Q: What is the starting design, and how does it sit on its target?

A: It is a nanobody against a bacterial RNA polymerase sigma-70 region 4 domain-containing protein. All structures and binding changes here are computed predictions, not measurements.

Target: MDISQALQTVRSLADGTDPITGEVFPDDSPYQHPRVIRSLYEAVKALERAEEKQRREHRLPGNAGKAWNDEEDKLLVERFDAAMSTKELAQQHNRTEGAVQARLEKLGKLPLTTRPRFADRPFSTNGQGRAS

Starting nanobody, numbered sequentially: EVQLQASGGGFVQPGGSLRLSCAASGSTFSTYKIGWFRQAPGKEREFVSAIGPANYPYSYYADSVKGRFTISRDNSKNTVYLQMNSLRAEDTATYYCAPNSARLLRRKDGYWGQGTQVTVSS

Predicted complex (target, then binder):
């Protein structure tokens, strides 16, 4: 069971509905007791944080956050000098476009920018409404 | 708060089909679980079907309607549908849509509305 499936199950319980049948639990069920409901909402919050962490790890390119080394720098410059776009470079190096642009700026291949760098782009996959 | 309105009922012969609609207003429709319920005269209201929120729209069916009814949602239209096929006389009831949540279903003011009548008769 992945985190997303577990989250949906616990959300159903917190909302007083049986996650197997879809029906509301009887009034005398433990799942209708306020203390249980409150505790399940805390569990929902914990699972939401875990889901977000997993999404960040899976959506970042494999080299995101890793240091650049001399071998990768050389390859980056060779590809840039061969007119490979920043988007293509990001794909080839398993990094964000912002990271590639920032590194090229540091290596002197692009002028330094006075505006926010693309490397500072936040994770955006949780912008849709999630009910807790 | 979400407001729901059921429509699409009518008369149909056994074996026939109808599609019910549950139209919503309100800013949070996509986060609600939506359920269909029905009540025949002299009987308690019973669960028919439910669908999860937009990002996890898992479908549930009462045993009596499995294989005959299909629930779906169109979040661009803020609408949930109940496609009812192979209708039988025992499906005759007033059908209601409501948020499928213990907290919302148990509120004094409810979400039951007027419902939509489905009559299956030869």
């Amino acid at each position: 069971m992945d985190i997303s499936q577990a989250l949906q199950t616990v959300r159903s319980l917190a909302d007083g509905t049986d996650p197997i049948t879809g029906e509301v639990f009887p009034d005398d069920s433990p799942y209708q007791h306020p203390r249980v409901i409150r505790s399940l909402y805390e569990a929902v919050k914990a699972l939401e944080r875990a889901e977000e962490k997993q999404r960040r790890e899976h959506r970042l390119p494999g080299n995101a956050g890793k240091a650049w080394n001399d071998e990768e720098d050389k390859l980056l410059v060779e590809r840039f000098d061969a007119a490979m776009s920043t988007k293509e470079l990001a794909q080839q190096h398993n990094r964000t476009e912002g990271a590639v642009q920032a590194r090229l700026e540091k290596l002197g291949k692009l002028p330094l920018t006075t505006r926010p760098r693309f490397a500072d782009r936040p994770f955006s996959t949780n912008g849709q409404g999630r009910a807790s | 708060e979400v407001q729901l309105q059921a429509s699409g009922g009518g008369f149909v012969q056994p074996g026939g089909s109808l599609r019910l609609s549950c139209a919503a207003s309100g800013s949070t429709f996509s986060t609600y679980k939506i359920g269909w319920f029905r009540q025949a005269p002299g009987k308690e209201r019973e669960f028919v079907s439910a669908i999860g929120p937009a990002n996890y729209p898992y479908s549930y069916y009462a045993d009596s309607v499995k294989g005959r009814f299909t629930i779906s949602r169109d979040n661009s239209k803020n609408t949930v549908y109940l496609q009812m096929n192979s209708l039988r006389a025992e499906d005759t009831a007033t059908y209601y849509c409501a948020p499928n949540s213990a907290r919302l279903l148990r509120r004094k003011d409810g979400y039951w509305g007027q419902g939509t009548q489905v009559t299956v008769s030869s």

The binder's Lys33 and Ser101 bond to the target's helical Asp15, while Ala102 pairs with its backbone. Binder residues Phe47, Tyr60 and Asn100 meet the following target loop around Gly22. The binder's Tyr56 rests on target Gln8, and its Arg106 reaches target Phe25, Asp27 and Gln32. Edits are all in the binder, and each design is compared with the parent, the best so far.

Q: Does predicted binding rise with Tyr56Phe, Leu105Ile and Arg106Lys?

A: No, it falls, and no reliable pose emerges. These conservative edits remove a hydroxyl near target Gln8, reshape a side chain grazing Val24, and replace Arg106 in CDR3. Lysine keeps the charge but may not bridge target Phe25, Asp27 and Gln32 as arginine does. No edit is isolated.

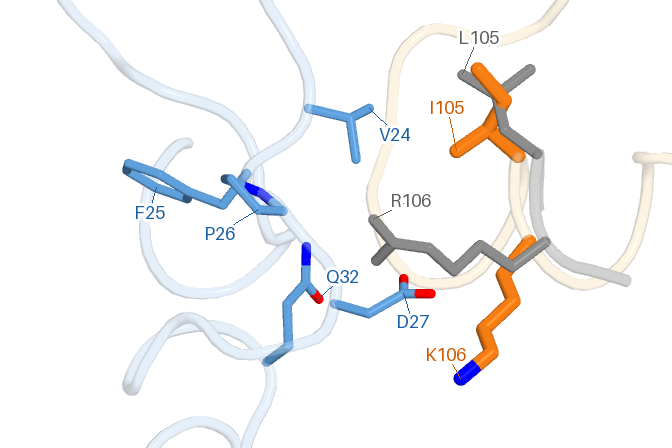
Arg106Lys and Leu105Ile on the parent's pose near target Val24, Asp27 and Gln32, with old side chains gray, new ones orange and target residues blue. Here and below, any dashes link polar atoms that lie close in one sampled model; the text counts only contacts that most of the models share.

Q: Claim: Pro53Ile, Tyr56Arg and Ser101Ile make a better binder. Agree or disagree?

A: Disagree; predicted binding is far worse, with no dependable placement. Pro53 in CDR2 has no steady contact to lose, but the ring against target Gln8 goes, and isoleucine cannot replace Ser101's hydrogen bond to Asp15. Either loss could contribute.

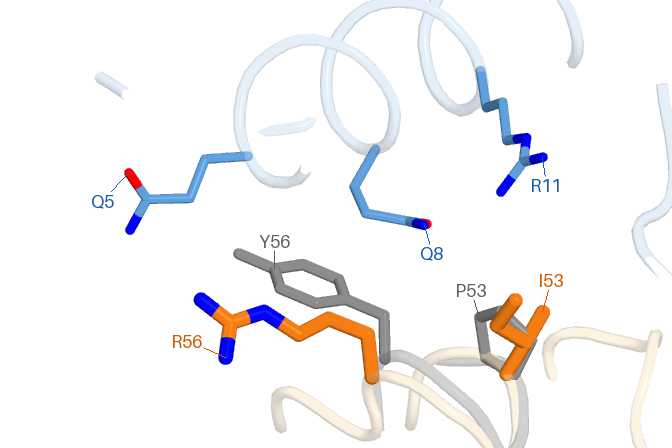
Tyr56Arg and Pro53Ile on the parent's pose, with target Gln5, Gln8 and Arg11.

Q: True or false: Ala102Glu costs some binding.

A: True, much of the predicted binding is lost, along with any convincing pose. Ala102 in CDR3 lies against target Gly16 and Val24 while bonding to Asp15's backbone. Glutamate probably crowds that space and brings negative charge near Asp15.

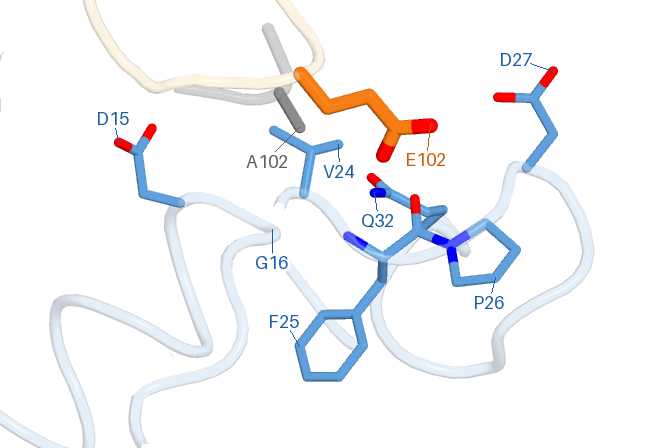
Ala102Glu on the parent's pose, near target Asp15, Gly16 and Val24.

Q: What is the expected outcome of Thr31His, Ser101Asn and Arg103Gly?

A: Binding is likely much impaired, and the placement is uncertain. Of the replaced residues, only Ser101 has a steady contact, with target Asp15. Asparagine can also donate hydrogen bonds, and glycine might loosen CDR3, so the cause is unresolved.

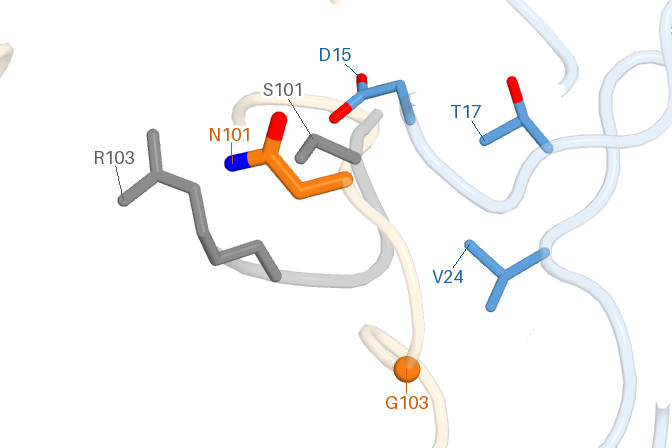
Ser101Asn and Arg103Gly on the parent's pose, near target Asp15, Thr17 and Val24.

Q: I'm considering ordering Asn55Gln with Ser101Asn and Arg106Tyr. Better or worse than the parent?

A: Far worse by prediction, without a trustworthy pose. Asn55 has no steady contact, but Ser101's link to target Asp15 is altered and tyrosine cannot keep Arg106's salt bridge to Asp27. Their effects cannot be separated.

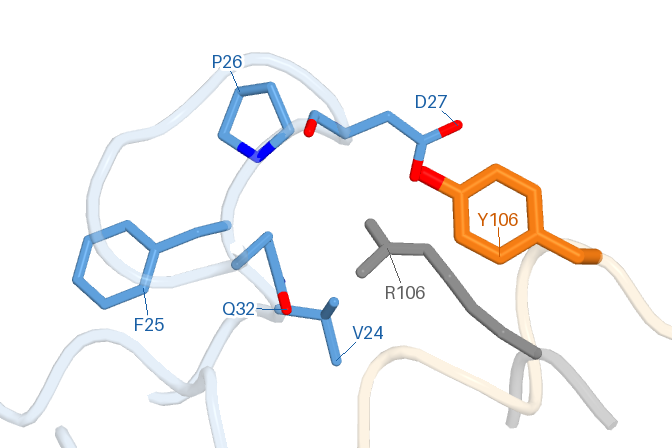
Arg106Tyr on the parent's pose, near target Phe25, Asp27 and Gln32.

Q: Do Thr31His, Asn55Glu and Arg106Leu reduce affinity?

A: Yes, predicted affinity drops sharply and no pose is secure. Leucine cannot make Arg106's polar bonds to target Phe25, Asp27 and Gln32. The other edits replace residues without steady contacts, but could still matter.

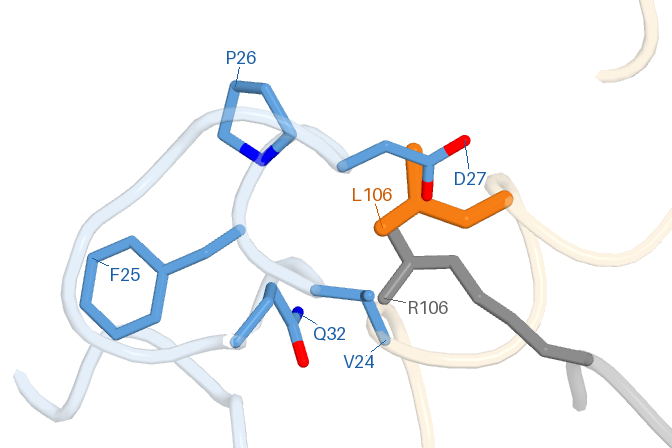
Arg106Leu on the parent's pose, beside target Phe25, Asp27 and Gln32.

Q: Does binding rise with Ser101Phe alone?

A: No, it is predicted to fall steeply, leaving no clear pose. A small hydroxyl bonded to target Asp15 becomes a large nonpolar ring, which probably fits poorly against that carboxylate.

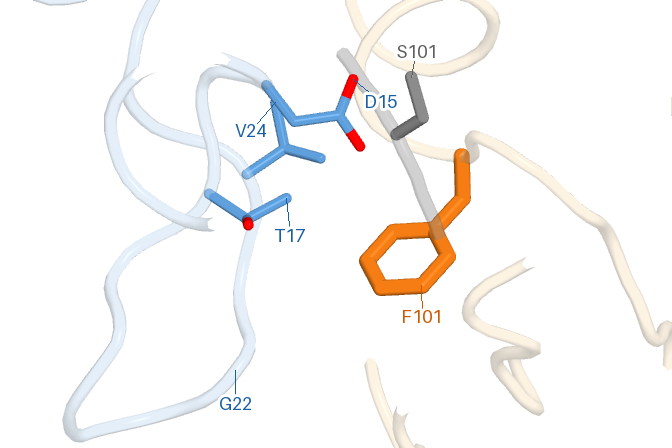
Ser101Phe on the parent's pose, near target Asp15, Thr17 and Gly22.

Q: Claim: Tyr56Ser, Leu105Glu and Arg106Trp beat the parent. Agree?

A: Disagree; modelled binding is far worse, and the placement unreliable. Serine removes the ring against target Gln8, glutamate puts charge beside nonpolar Val24, and tryptophan gives up the Asp27 salt bridge. Any could contribute.

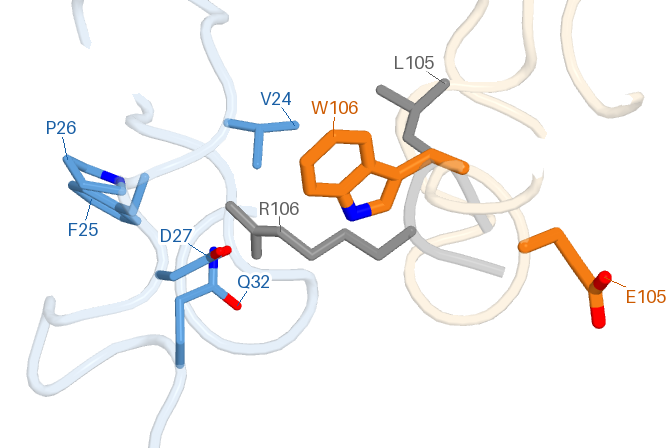
Arg106Trp and Leu105Glu on the parent's pose, near target Val24, Asp27 and Gln32.

Q: True or false: Tyr58Ile costs some binding.

A: False; it gains predicted binding and becomes the parent. Neither residue at this CDR2 position touches the target steadily, so the contacts don't explain the gain.

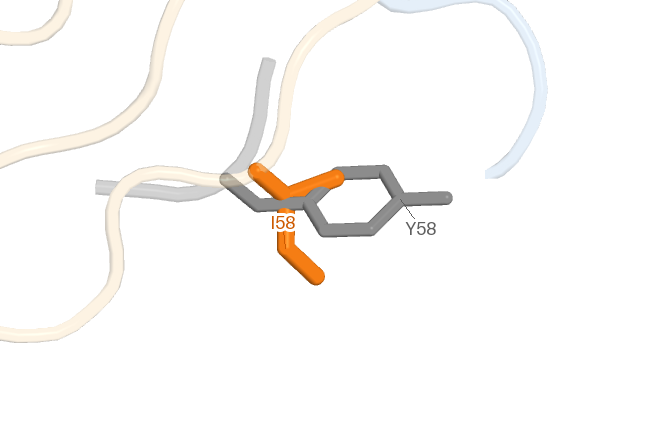
Tyr58Ile, with no target residue close enough to draw.

Q: What should I expect from Tyr56Thr and Leu105His?

A: Binding is likely impaired. Tyr56 lies against target Gln5 and Gln8 in this parent, and threonine loses both, presumably lacking the reach. His105 meets target Val24 more fully than leucine does, but the binder's Tyr60 loses Pro19, and Ala102 loses its backbone bond to Asp15.

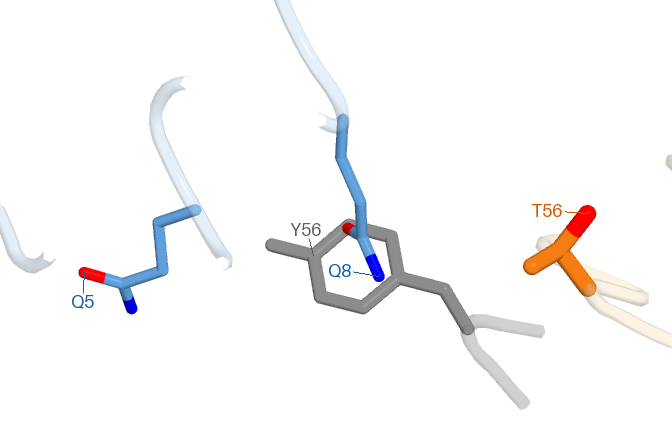
Tyr56Thr beside target Gln5 and Gln8.

Q: Would Thr31Lys, Pro53Tyr and Arg106Ala be a better or worse order?

A: Better; predicted binding improves, and this becomes the parent. Where Pro53 only brushes target Gln8, tyrosine packs against Arg11 and hydrogen-bonds to Asp15, a plausible source of the gain. Position 31 stays without steady contact. Ala106 gives up target Asp27 and Gln32, while the binder's Arg103 picks up Gln32 and Ile37. Arg106 is therefore dispensable in this combination, though no edit earns individual credit.

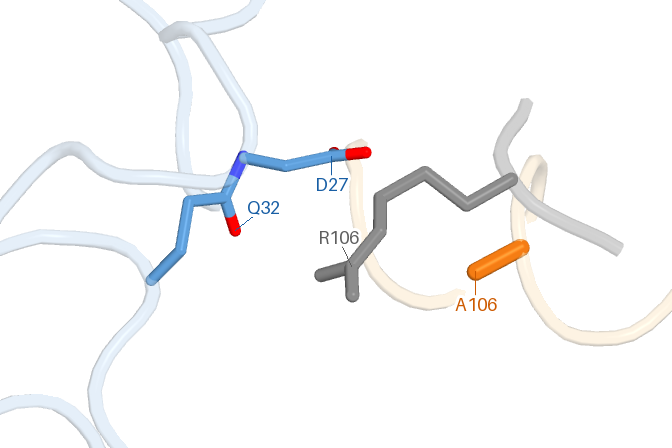
Arg106Ala near target Asp27 and Gln32.

Q: Do Asn100Thr and Ala102Trp reduce affinity?

A: Yes, expected affinity falls greatly, with no credible pose. Threonine may not reach target Gly22's backbone as Asn100 does, and tryptophan probably cannot fit where Ala102 hugs Asp15 and Gly16.

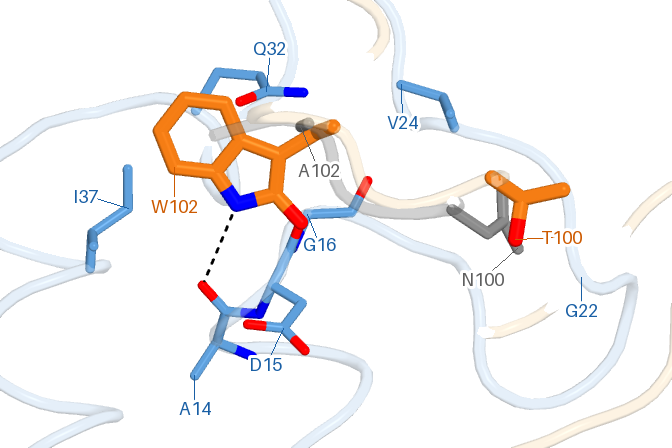
Ala102Trp and Asn100Thr near target Asp15, Gly16, Gly22 and Val24.

Q: Does binding rise with Asn55Gln, Ser101Lys and Leu105Met?

A: No, predicted binding falls a long way and the pose becomes uncertain. All the replaced residues only graze the target, Ser101 at Asp15 and Thr17. Lysine could in principle pair with Asp15, but may be too long here, especially with the binder's Lys33 already engaging it.

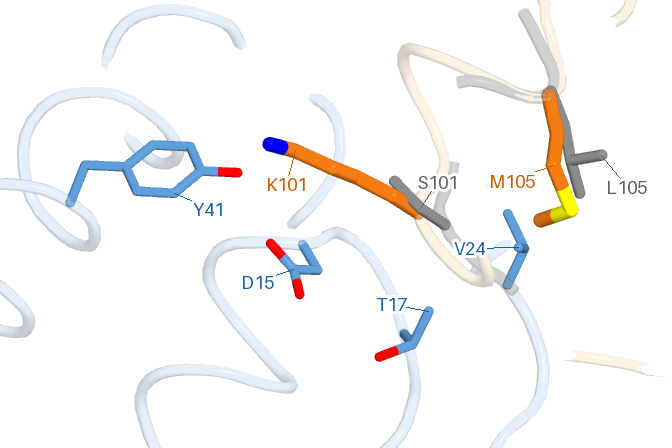
Ser101Lys and Leu105Met near target Asp15, Thr17 and Val24.

Q: Claim: Lys33Ser with Ser101Asn binds better than the parent. Agree?

A: Agree, it is predicted to bind better and is carried forward. Ser33 in CDR1 surrenders lysine's salt bridge to target Asp15 and hydrogen bond to Thr17. Asn101 now packs against Asp15 and hydrogen-bonds to it, while the binder's Tyr53 gains Gln8 and backbone bonds to Arg11 and Ser12. Both earlier, poorer designs with Asn101 retain Lys33, so shortening that residue may make room, although their other edits differ too.

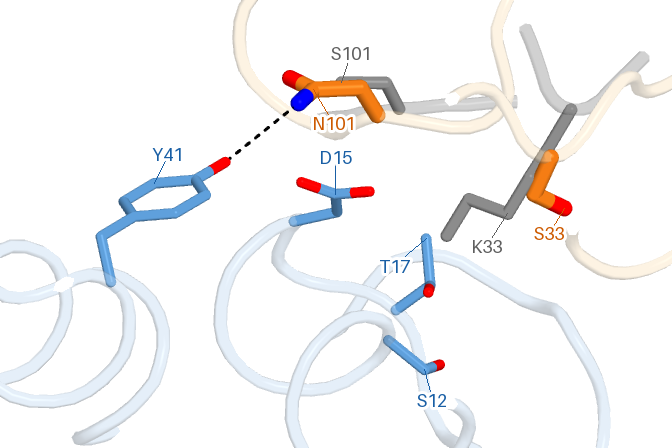
Ser101Asn and Lys33Ser near target Ser12, Asp15 and Thr17.

Q: True or false: reverting with Tyr53Pro and Asn101Ser costs binding.

A: True, the predicted loss is large, and no firm pose remains. Proline cannot reproduce Tyr53's bonds to target Arg11, Ser12 and Asp15, and serine offers Asp15 less than asparagine does. The starting residues may no longer suffice because Lys33 and Arg106 are gone.

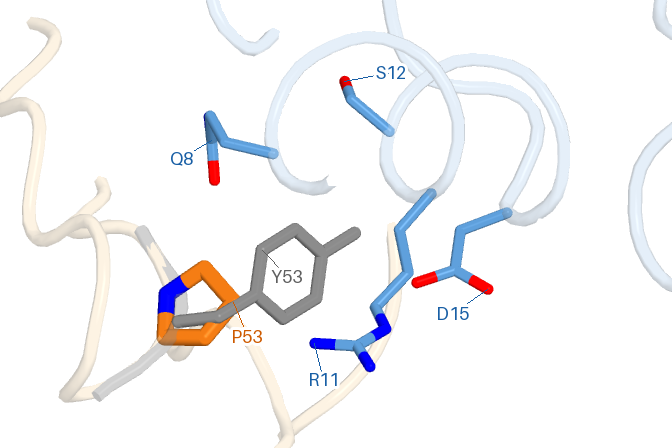
Tyr53Pro on the parent's pose, with target Gln8, Arg11, Ser12 and Asp15.

Q: What is the expected outcome of Asn55Gln alone?

A: Binding is likely comparable, so the parent stays. Asn55 skims target Glu51, and glutamine skims Glu51 and Ser4. This CDR2 position seems peripheral enough to tolerate a longer amide.

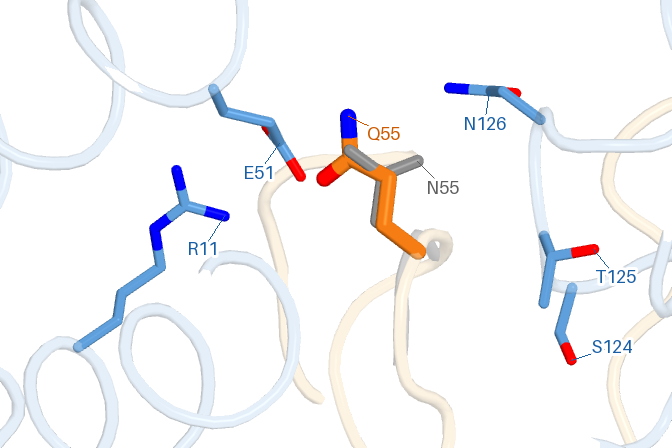
Asn55Gln with the parent laid onto the new pose, near target Arg11 and Glu51.

Q: If I order Ile58Pro with Ala102Val, is it better or worse?

A: Much worse, as modelled. Ile58 rests on target Gln8 in this parent, and proline does too. Val102 keeps alanine's contacts and adds target Gln32, but the pose shifts, and the binder's Tyr53 loses Gln8 and its backbone bonds to Arg11 and Ser12. Valine may wedge the surfaces apart, or proline may reshape CDR2.

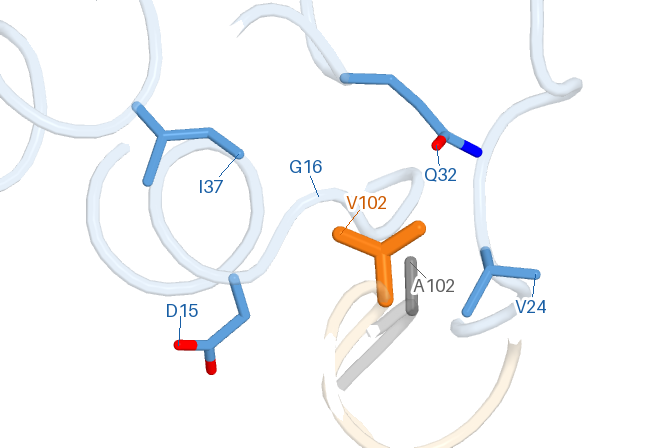
Ala102Val with the parent laid onto the new pose, near target Asp15, Gly16, Val24 and Gln32.

Q: Which design is best overall?

A: The one carrying Thr31Lys, Lys33Ser, Pro53Tyr, Tyr58Ile, Ser101Asn and Arg106Ala. It is predicted to bind far better than the start, with moderate confidence in its interface.

Final sequence: EVQLQASGGGFVQPGGSLRLSCAASGSTFSKYSIGWFRQAPGKEREFVSAIGYANYPISYYADSVKGRFTISRDNSKNTVYLQMNSLRAEDTATYYCAPNNARLLARKDGYWGQGTQVTVSS

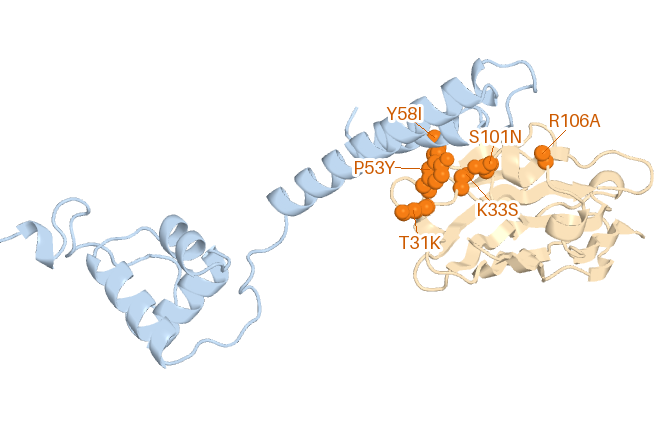
The final complex, with the target pale blue, the binder pale orange and side chains differing from the start as orange spheres.

Q: What does this target want from a binder?

A: The predictions favor hydrogen-bond donors around target Asp15: the binder's Tyr53 and Asn101, accompanied by a small Ser33. Tyr53, Tyr56 and Ile58 cover the target helix around Gln8, with Tyr53 also bonding to its backbone. Framework Phe47 and Tyr60 pack against the target loop spanning Pro19 to Glu23, and Asn100 bonds to Gly22. A small Ala102 sits close to the Asp15 backbone, while Arg103 reaches target Ala14, Ile37 and Tyr41.

The predictions disfavor glutamate at binder position 102 and phenylalanine at 101. Less directly, because the edits come in combinations, they argue against other enlargements at 102, isoleucine or lysine at 101, and replacing Tyr56. Salt bridges from Lys33 and Arg106 appear expendable when other contacts take over.